# Shaping a nanobody against a Pseudoalteromonas DUF7668 protein

Target, a DUF7668 domain-containing protein: MDAIKDIENEHPIASHWRPIIKRAVDAFSQNDFGLSTPIENIKPIPVDIALANKSYVSDYGEVLISLPEDTWETSCARWMGDYWQIIVDLFTENEGRSDLVLNGRVMVKNGNISLEIGLIYVP

Starting nanobody: QVQLVESGGGLVQAGGSLRLSCAASGSIGRIMLMGWYRQAPGKQRELVATIFRNGNIFYADSVKGRFTISRDNAKNTVYLQMNSLKPEDTAVYYCRHYIILNGDENGYWGQGTQVTVSS

In silico complex, binder last:
Amino acid sequence: MDAIKDIENEHPIASHWRPIIKRAVDAFSQNDFGLSTPIENIKPIPVDIALANKSYVSDYGEVLISLPEDTWETSCARWMGDYWQIIVDLFTENEGRSDLVLNGRVMVKNGNISLEIGLIYVP
Amino acid sequence: QVQLVESGGGLVQAGGSLRLSCAASGSIGRIMLMGWYRQAPGKQRELVATIFRNGNIFYADSVKGRFTISRDNAKNTVYLQMNSLKPEDTAVYYCRHYIILNGDENGYWGQGTQVTVSS
């Protein structure tokens, strides 16, 4: 496992988490903030979070696009003691790199990854 | 580190009104949403209404036109005005806030307040 348990520092997002995160953002780019078709290793998104994310992206005024490889150079993970907090830099159609981030949590149980989707917002 | 305190529940006759309040206290960061869920006996907890930081509001279909959510940002308080109450509105009502503090996000629940609508 390439994830680093370091409470003091941020690190790059683990390589084997990246396809899972990309699948979530691909759904969001199709205006599916609720993940209407479940995605393996991603917890169901609470309805209030899905509604909030749809509202916030709409208010931002841009269209999310699939994550390019450039996101992994700046997106980060931080070990919080019993989960990793992740922050993923999002990209939009007209801007490329945007001010939006996706917040989330990764837990690993018995080698199985569980991604919890959080809020999309401008930090 | 955030505590949510609900008030305003009780017993009311059908057709009556109640106003619920939920005040947040503690290490208040950036409140991203404030809302209300309810859980009736034998049913799953369901979303009733949410007000988002940007001012947009969602209502469940079952309460549209009868319930109004509002907030007082200076008091970190969300309100639910419940009019034209029906026996089907009987439930424990839970306050829900989602807060970002120091880049970390957390969801908080109140303890719940009982609303009972008699026929």

The site combines a helical face of the target, from Val47 to Asp59, with strand residues including Gln85, Asn103, Arg105, Leu119 and Tyr121. All structures and binding effects described here come from computation, not experiment.

Numbering runs sequentially along each chain, without an antibody scheme, and residues belong to the binder unless marked as the target's. Each step is compared with the baseline, the best design so far.

## CDR1 and CDR3 at the target's strands

Step 1. What does M32R+D104T do? In CDR1, Met32 packs against target Tyr56, Leu119 and Tyr121. In CDR3, Asp104 hydrogen-bonds to target Tyr83 and forms a salt bridge with target Arg105.

Result: The modelled interaction gets far weaker, and no reliable pose emerges. Placing a charge in a hydrophobic patch and removing a salt bridge could each be responsible.

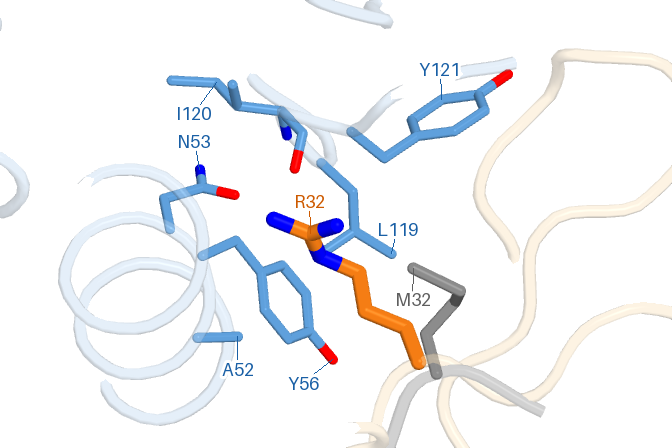
M32R overlaid on the earlier pose near target Tyr56, Leu119 and Tyr121, with the old side chain gray, the new one orange and the target blue. In every panel, a dashed line is a polar contact in that particular model; the text follows the consensus of the predictions, so the two can differ.

Step 2. How does L33I+E105D fare? Leu33 touches only target Asp48. Glu105 lies against target Asn103, Gly118 and Leu119, with backbone-involving hydrogen bonds to target Arg105 and Leu119.

Result: The modelled interaction strengthens, and this becomes the baseline. Ile33 also reaches target Ile49 and Ala52, while the shorter Asp105 keeps both bonds and adds one to target Asn103. Either may improve the fit.

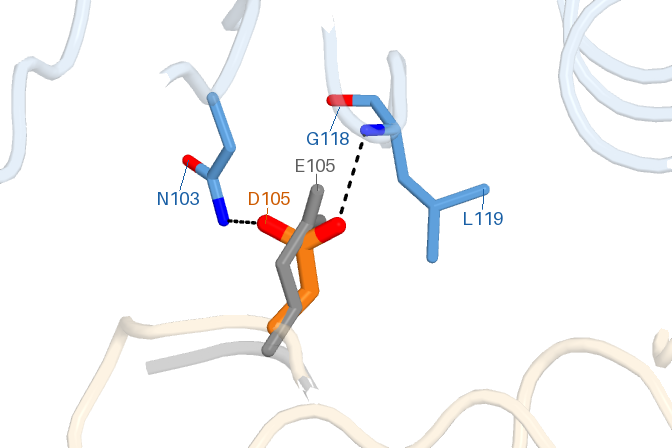
E105D beside target Asn103, Gly118 and Leu119.

## The target's helical face

Step 3. What follows from F52P+Y98G? Phe52 in CDR2 covers target Leu51, Ala52, Ser55 and Tyr56. Tyr98 in CDR3 packs on target Asp48 and Ile49, hydrogen-bonding to the former.

Result: The modelled interaction is much weaker, with no dependable placement. Losing both rings probably strips away packing, and proline and glycine may disturb the backbone.

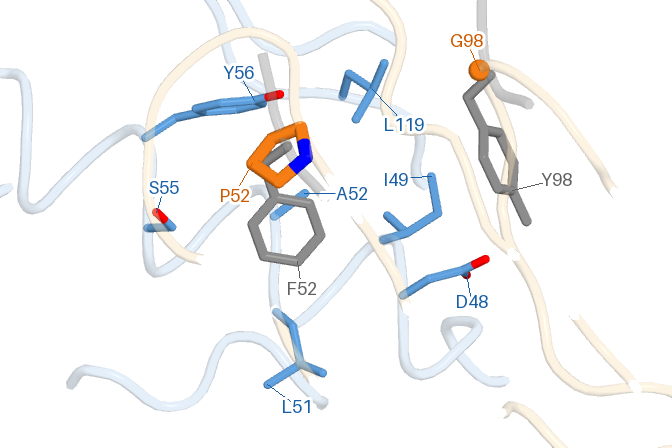
F52P+Y98G overlaid on the earlier pose near target Asp48, Ile49 and Tyr56.

Step 4. And I33M+N54I+Y98W? Ile33 and Tyr98 both meet target Asp48 and Ile49. Asn54 in CDR2 hydrogen-bonds to target Ser55 and rests on target Tyr56.

Result: The modelled interaction weakens sharply. Met33 and Trp98 keep their predecessors' contacts, whereas Ile54 packs on target Ser55 and Asp59 without a hydrogen bond. That lost bond is a suspect, though the larger tryptophan may also fit poorly.

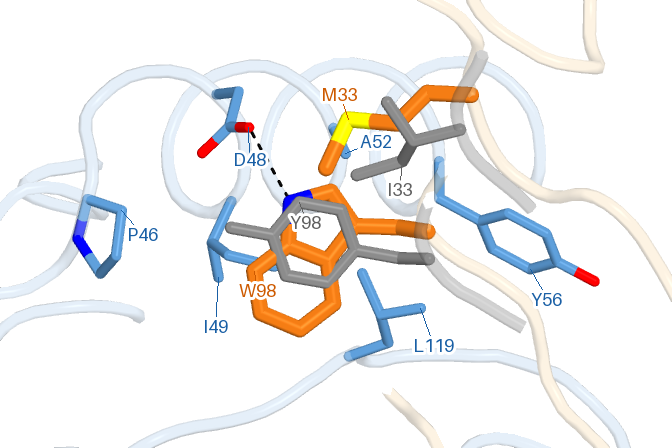
I33M+Y98W near target Asp48, Ile49 and Ala52.

Step 5. What comes of F52V+Y98K+G103L? Phe52 and Tyr98 lie on the target helix, and the backbone of Gly103 in CDR3 hydrogen-bonds to target Gln85.

Result: No convincing pose is found, and the modelled interaction is far weaker. Valine offers less surface than phenylalanine, lysine brings charge beside target Ile49, and leucine may constrain the loop.

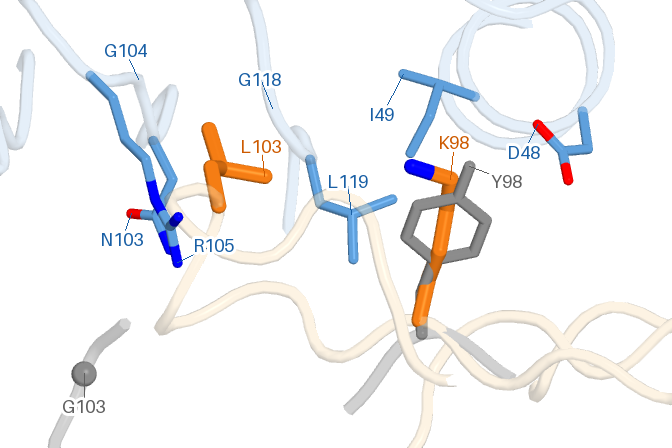
G103L+Y98K overlaid on the earlier pose near target Asp48, Ile49 and Asn103.

Step 6. What is the effect of N54L+R96K+I100R? Asn54 bonds to target Ser55. In CDR3, Arg96 only grazes target Asp48, and Ile100 packs against target Leu119 and Tyr121.

Result: A much weaker modelled interaction follows, without a trustworthy pose. As in step 1, an arginine is aimed at the hydrophobic strand patch, a plausible but unseparated cause.

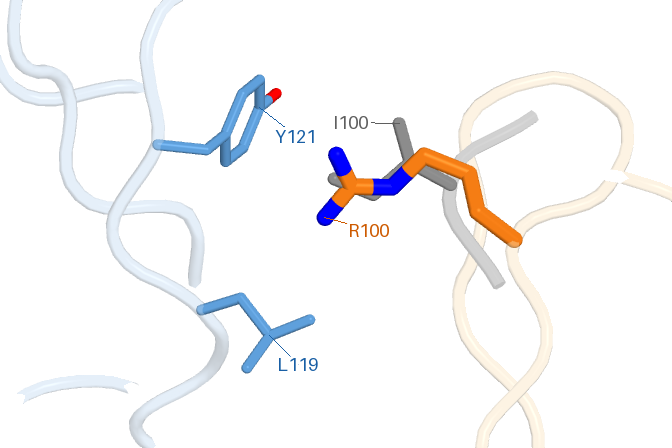
I100R beside target Leu119 and Tyr121.

Step 7. What happens with N54L+N56T? Both CDR2 asparagines hydrogen-bond to target Ser55.

Result: The modelled interaction gets weaker. Thr56 keeps its bond, but Leu54 only packs against target Tyr56 and Asp59. A nonpolar side chain probably suits this polar spot less well.

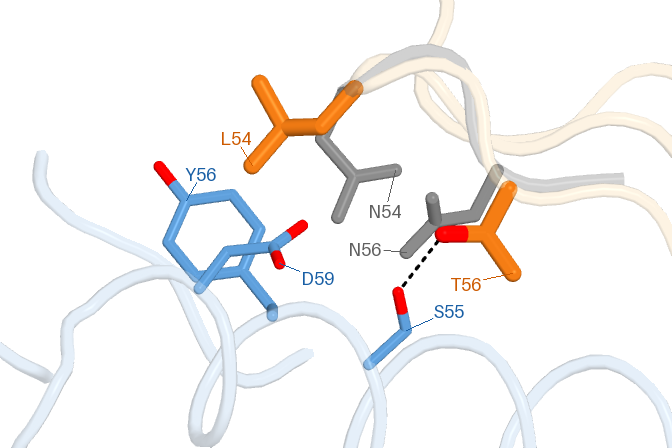
N54L+N56T near target Ser55, Tyr56 and Asp59.

Step 8. Where does F52L+R53I+G107A lead? Phe52 spans the target helix, the backbone of Arg53 bonds to target Tyr56, and Gly107 has no lasting contact.

Result: The modelled interaction gets stronger, giving a new baseline. Leu52 touches just target Ala52 and Tyr56, Ile53 packs on that tyrosine, and Ala107 stays clear. Arg96 regains a salt bridge with target Asp48, so a subtle repositioning may contribute.

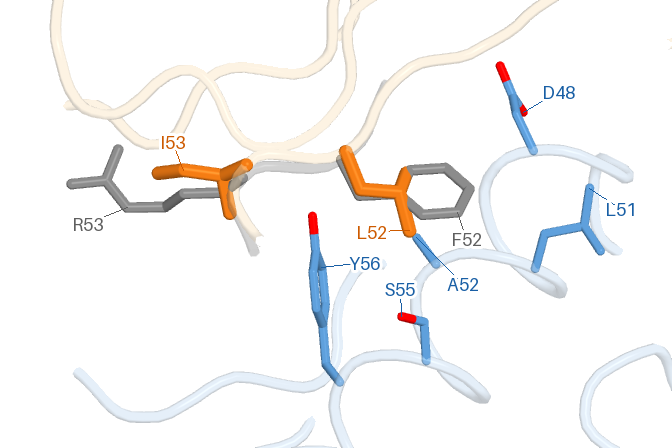
F52L+R53I near target Leu51, Ala52 and Tyr56.

Step 9. What about I53R+G103S? Ile53 rests on target Tyr56, and Gly103 bonds through its backbone to target Gln85.

Result: The modelled interaction is essentially unchanged, so the baseline stays. Arg53 recovers its backbone bond as Leu52 loses contact with target Tyr56. Ser103 bonds through its backbone to target Gln85 and Asn103, and a small side chain seems acceptable there.

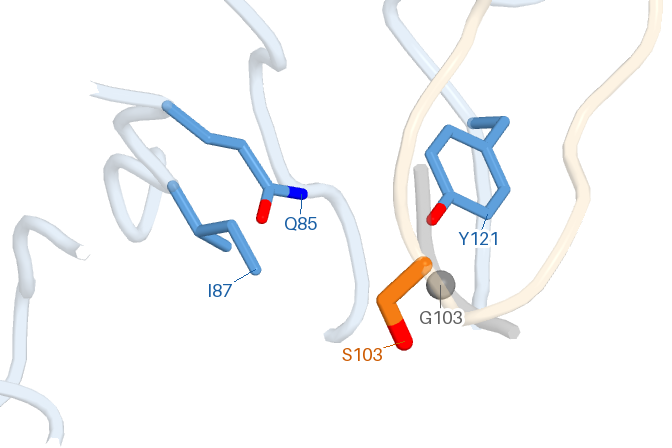
G103S near target Gln85, Ile87 and Tyr121.

Step 10. How does I33L+L52F+A107G compare? Ile33 touches target Asp48, Ile49, Ala52 and Leu119, Leu52 meets target Ala52 and Tyr56, and Ala107 has no steady partner.

Result: The modelled interaction holds level, and the baseline stands. Leu33 retains only target Asp48, Phe52 spreads across the helix again, and Gly107 stays clear. Packing lost at one position may be recovered at the other.

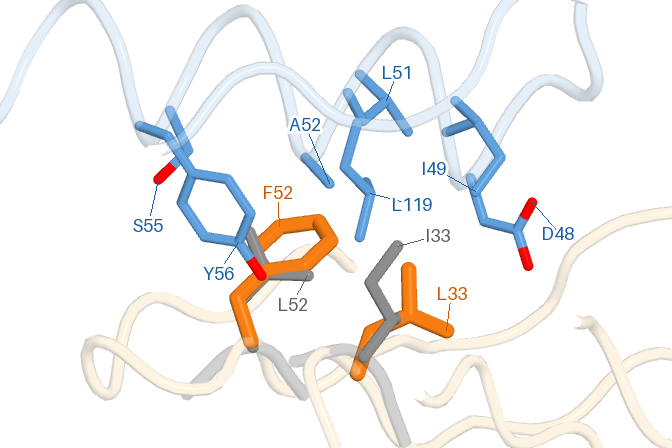
L52F+I33L near target Asp48, Ala52 and Tyr56.

## The binder's loops and their surroundings

Step 11. What does N54F+F58L+D105I bring? Asn54 now hydrogen-bonds to target Ser55 and Asp59, and Phe58 in CDR2 packs on target Leu51. Asp105 bonds to the backbone of target Leu119.

Result: The modelled interaction becomes far weaker. Leu58 touches target Val47 and Leu51, but Phe54 and Ile105 lose those hydrogen bonds, and Met32 loses its backbone bond to target Tyr56. Hydrophobic packing apparently cannot substitute for these polar links.

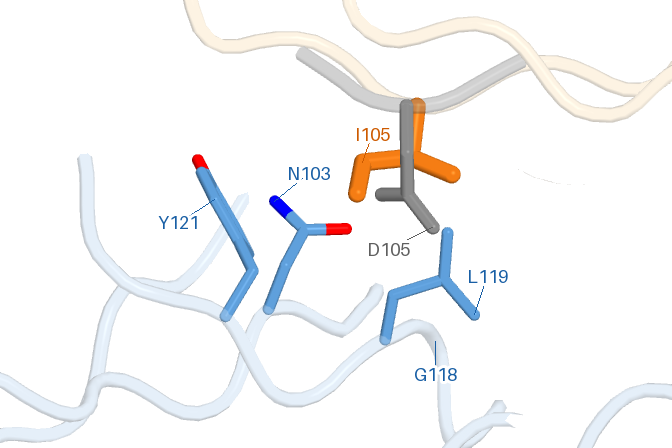
D105I near target Asn103, Leu119 and Tyr121.

Step 12. What follows from I28T+M34Q+I99L? None of these residues, two in CDR1 and one in CDR3, touches the target consistently.

Result: A stronger modelled interaction makes this the baseline. The new residues also stay off the target. Arg96 gains packing on target Asp48, while Ile33, Asn54 and Asp105 lose some elsewhere. The contacts do not explain the gain, which might reflect loop shape.

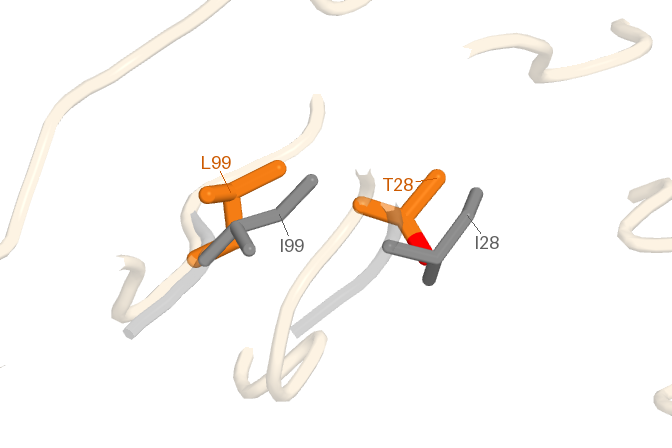
I28T+I99L, with no target residue near enough to draw.

Step 13. How does N102S+G103A+D104E fare? Asn102 has no steady contact, Gly103 bonds to target Gln85, and Asp104 engages target Tyr83, Gln85 and Arg105.

Result: Little changes in the modelled interaction, and the baseline remains. Ser102 stays clear, Ala103 and Glu104 preserve the contacts, and Asn106 gains a hydrogen bond to target Arg105. Either acid seems able to reach that arginine.

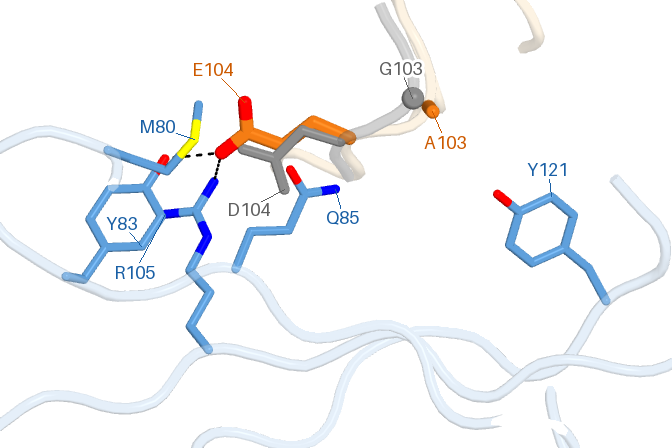
D104E+G103A near target Tyr83, Gln85 and Arg105.

## Around target Asp48 and Arg105

Step 14. What happens with R30Y+F58Y+R96A? Arg30 in CDR1 bonds to the backbone of target Val122, Phe58 rests on target Leu51, and Arg96 forms a salt bridge with target Asp48.

Result: The modelled interaction weakens. Tyr58 keeps its packing, but Tyr30 and Ala96 lose touch with the target. Tyr98 shifts its contact from target Leu119 to Asp48, which apparently fails to offset the missing arginines.

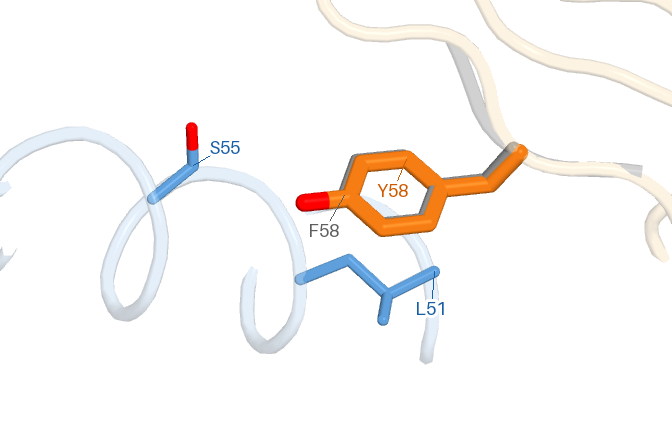
F58Y beside target Leu51 and Ser55.

Step 15. And T50A+Y98M+G103L? Thr50 in CDR2 brushes target Asp48 and Leu51, Tyr98 packs on target Ile49 and Leu119, and Gly103 bonds to target Gln85.

Result: The modelled interaction is weaker. Ala50 makes no contact, Met98 keeps both partners, and Leu103 keeps its bond and reaches target Pro123. However, Asp104 loses its bond to target Tyr83, and Met32 and Ile33 lose some packing, suggesting the loops shift.

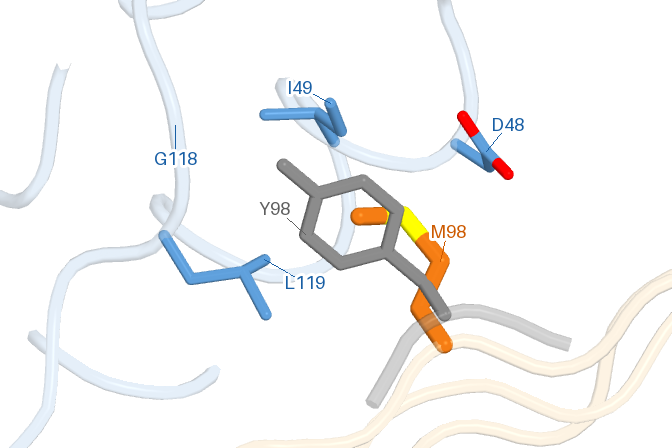
Y98M near target Asp48, Ile49 and Leu119.

Step 16. What comes of R96N+G103R+D104P? Arg96 and Asp104 form salt bridges with target Asp48 and Arg105 respectively, and Gly103 bonds to target Gln85.

Result: The outcome is a weaker modelled interaction. Both bridges and the Gln85 bond disappear, although Pro104 packs on target Tyr83 and makes a backbone bond to target Arg105. Asp105 also loses its contacts, so lost charge pairing and a distorted loop probably both matter.

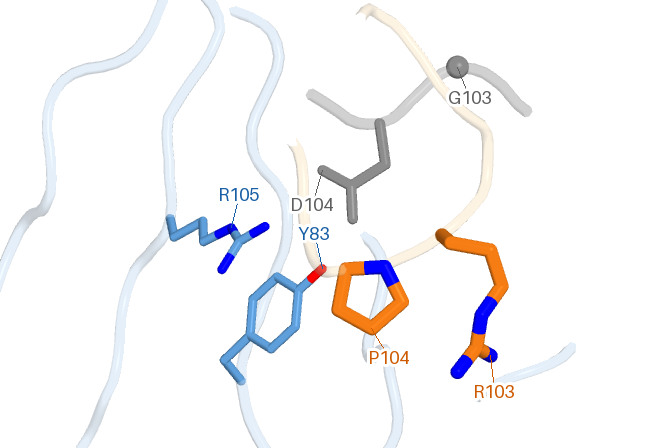
D104P+G103R near target Tyr83 and Arg105, with the old binder overlaid on the new pose.

Step 17. What does F58D+Y98D+G103L do? Phe58 covers target Leu51, Tyr98 covers target Ile49 and Leu119, and Gly103 bonds to target Gln85.

Result: The modelled interaction gets much weaker. Leu103 retains its backbone bond, but Asp58 loses contact and Asp98 sits close to target Asp48. Repulsion between like charges probably compounds the lost hydrophobic packing.

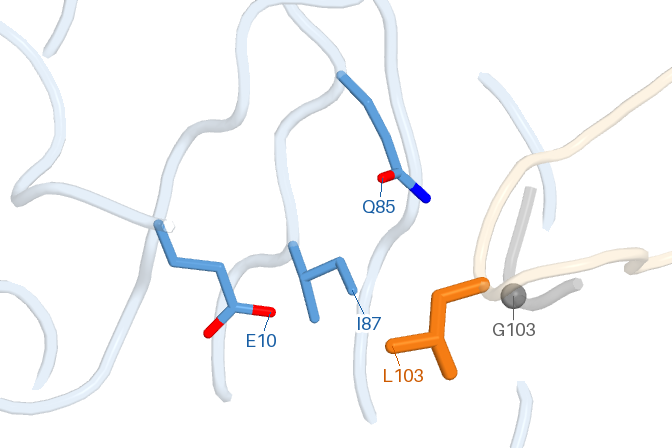
G103L near target Glu10, Gln85 and Ile87.

Step 18. How does L52F+I53R+N106D compare? Leu52 and Ile53 pack on target Tyr56, and Asn106 in CDR3 skims target Arg105.

Result: The modelled interaction stays about the same, as does the baseline. Phe52 and Arg53 recover their original contacts, and Asp106 forms a salt bridge with target Arg105. Another acid may add little where Asp104 already pairs with that arginine.

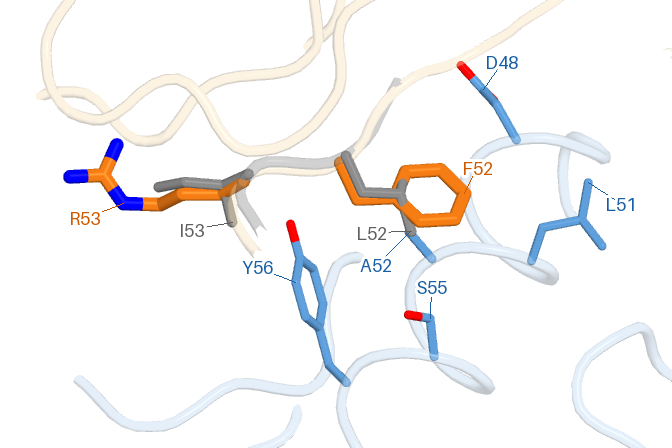
L52F+I53R near target Leu51, Ser55 and Tyr56.

## The whole interface

The best design is the step 12 baseline, carrying L33I+E105D, F52L+R53I+G107A and I28T+M34Q+I99L. Its modelled interaction is far stronger than the starting design's, and its pose is predicted with confidence.

Final nanobody: QVQLVESGGGLVQAGGSLRLSCAASGSTGRIMIQGWYRQAPGKQRELVATILINGNIFYADSVKGRFTISRDNAKNTVYLQMNSLKPEDTAVYYCRHYLILNGDDNAYWGQGTQVTVSS

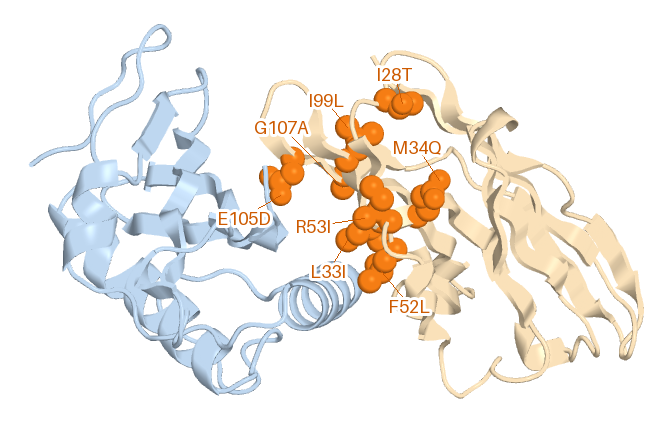
The final complex, with the target pale blue, the binder pale orange and side chains that differ from the start as orange spheres.

Every step combines replacements, so preferences at single positions are inferences. The predictions favor hydrophobic cover for the target's helix and strands: Met32 and Ile100 on target Leu119 and Tyr121, isoleucine or leucine at 33, leucine or phenylalanine at 52, Phe58 on target Leu51, and Tyr98 on target Ile49.

They also favor polar partners around that cover. Arg96 and framework Tyr37 meet target Asp48, Asn54 and Asn56 meet target Ser55, and Arg30 reaches the backbone of target Val122. CDR3 does best with a small residue at 103, an acid at 104 facing target Arg105, and Asp105 bonding to the backbone of target Leu119.

The predictions argue against charges on the hydrophobic patch, an acid beside target Asp48, bulk at binder position 103, and nonpolar replacements for Asn54 or Asp105.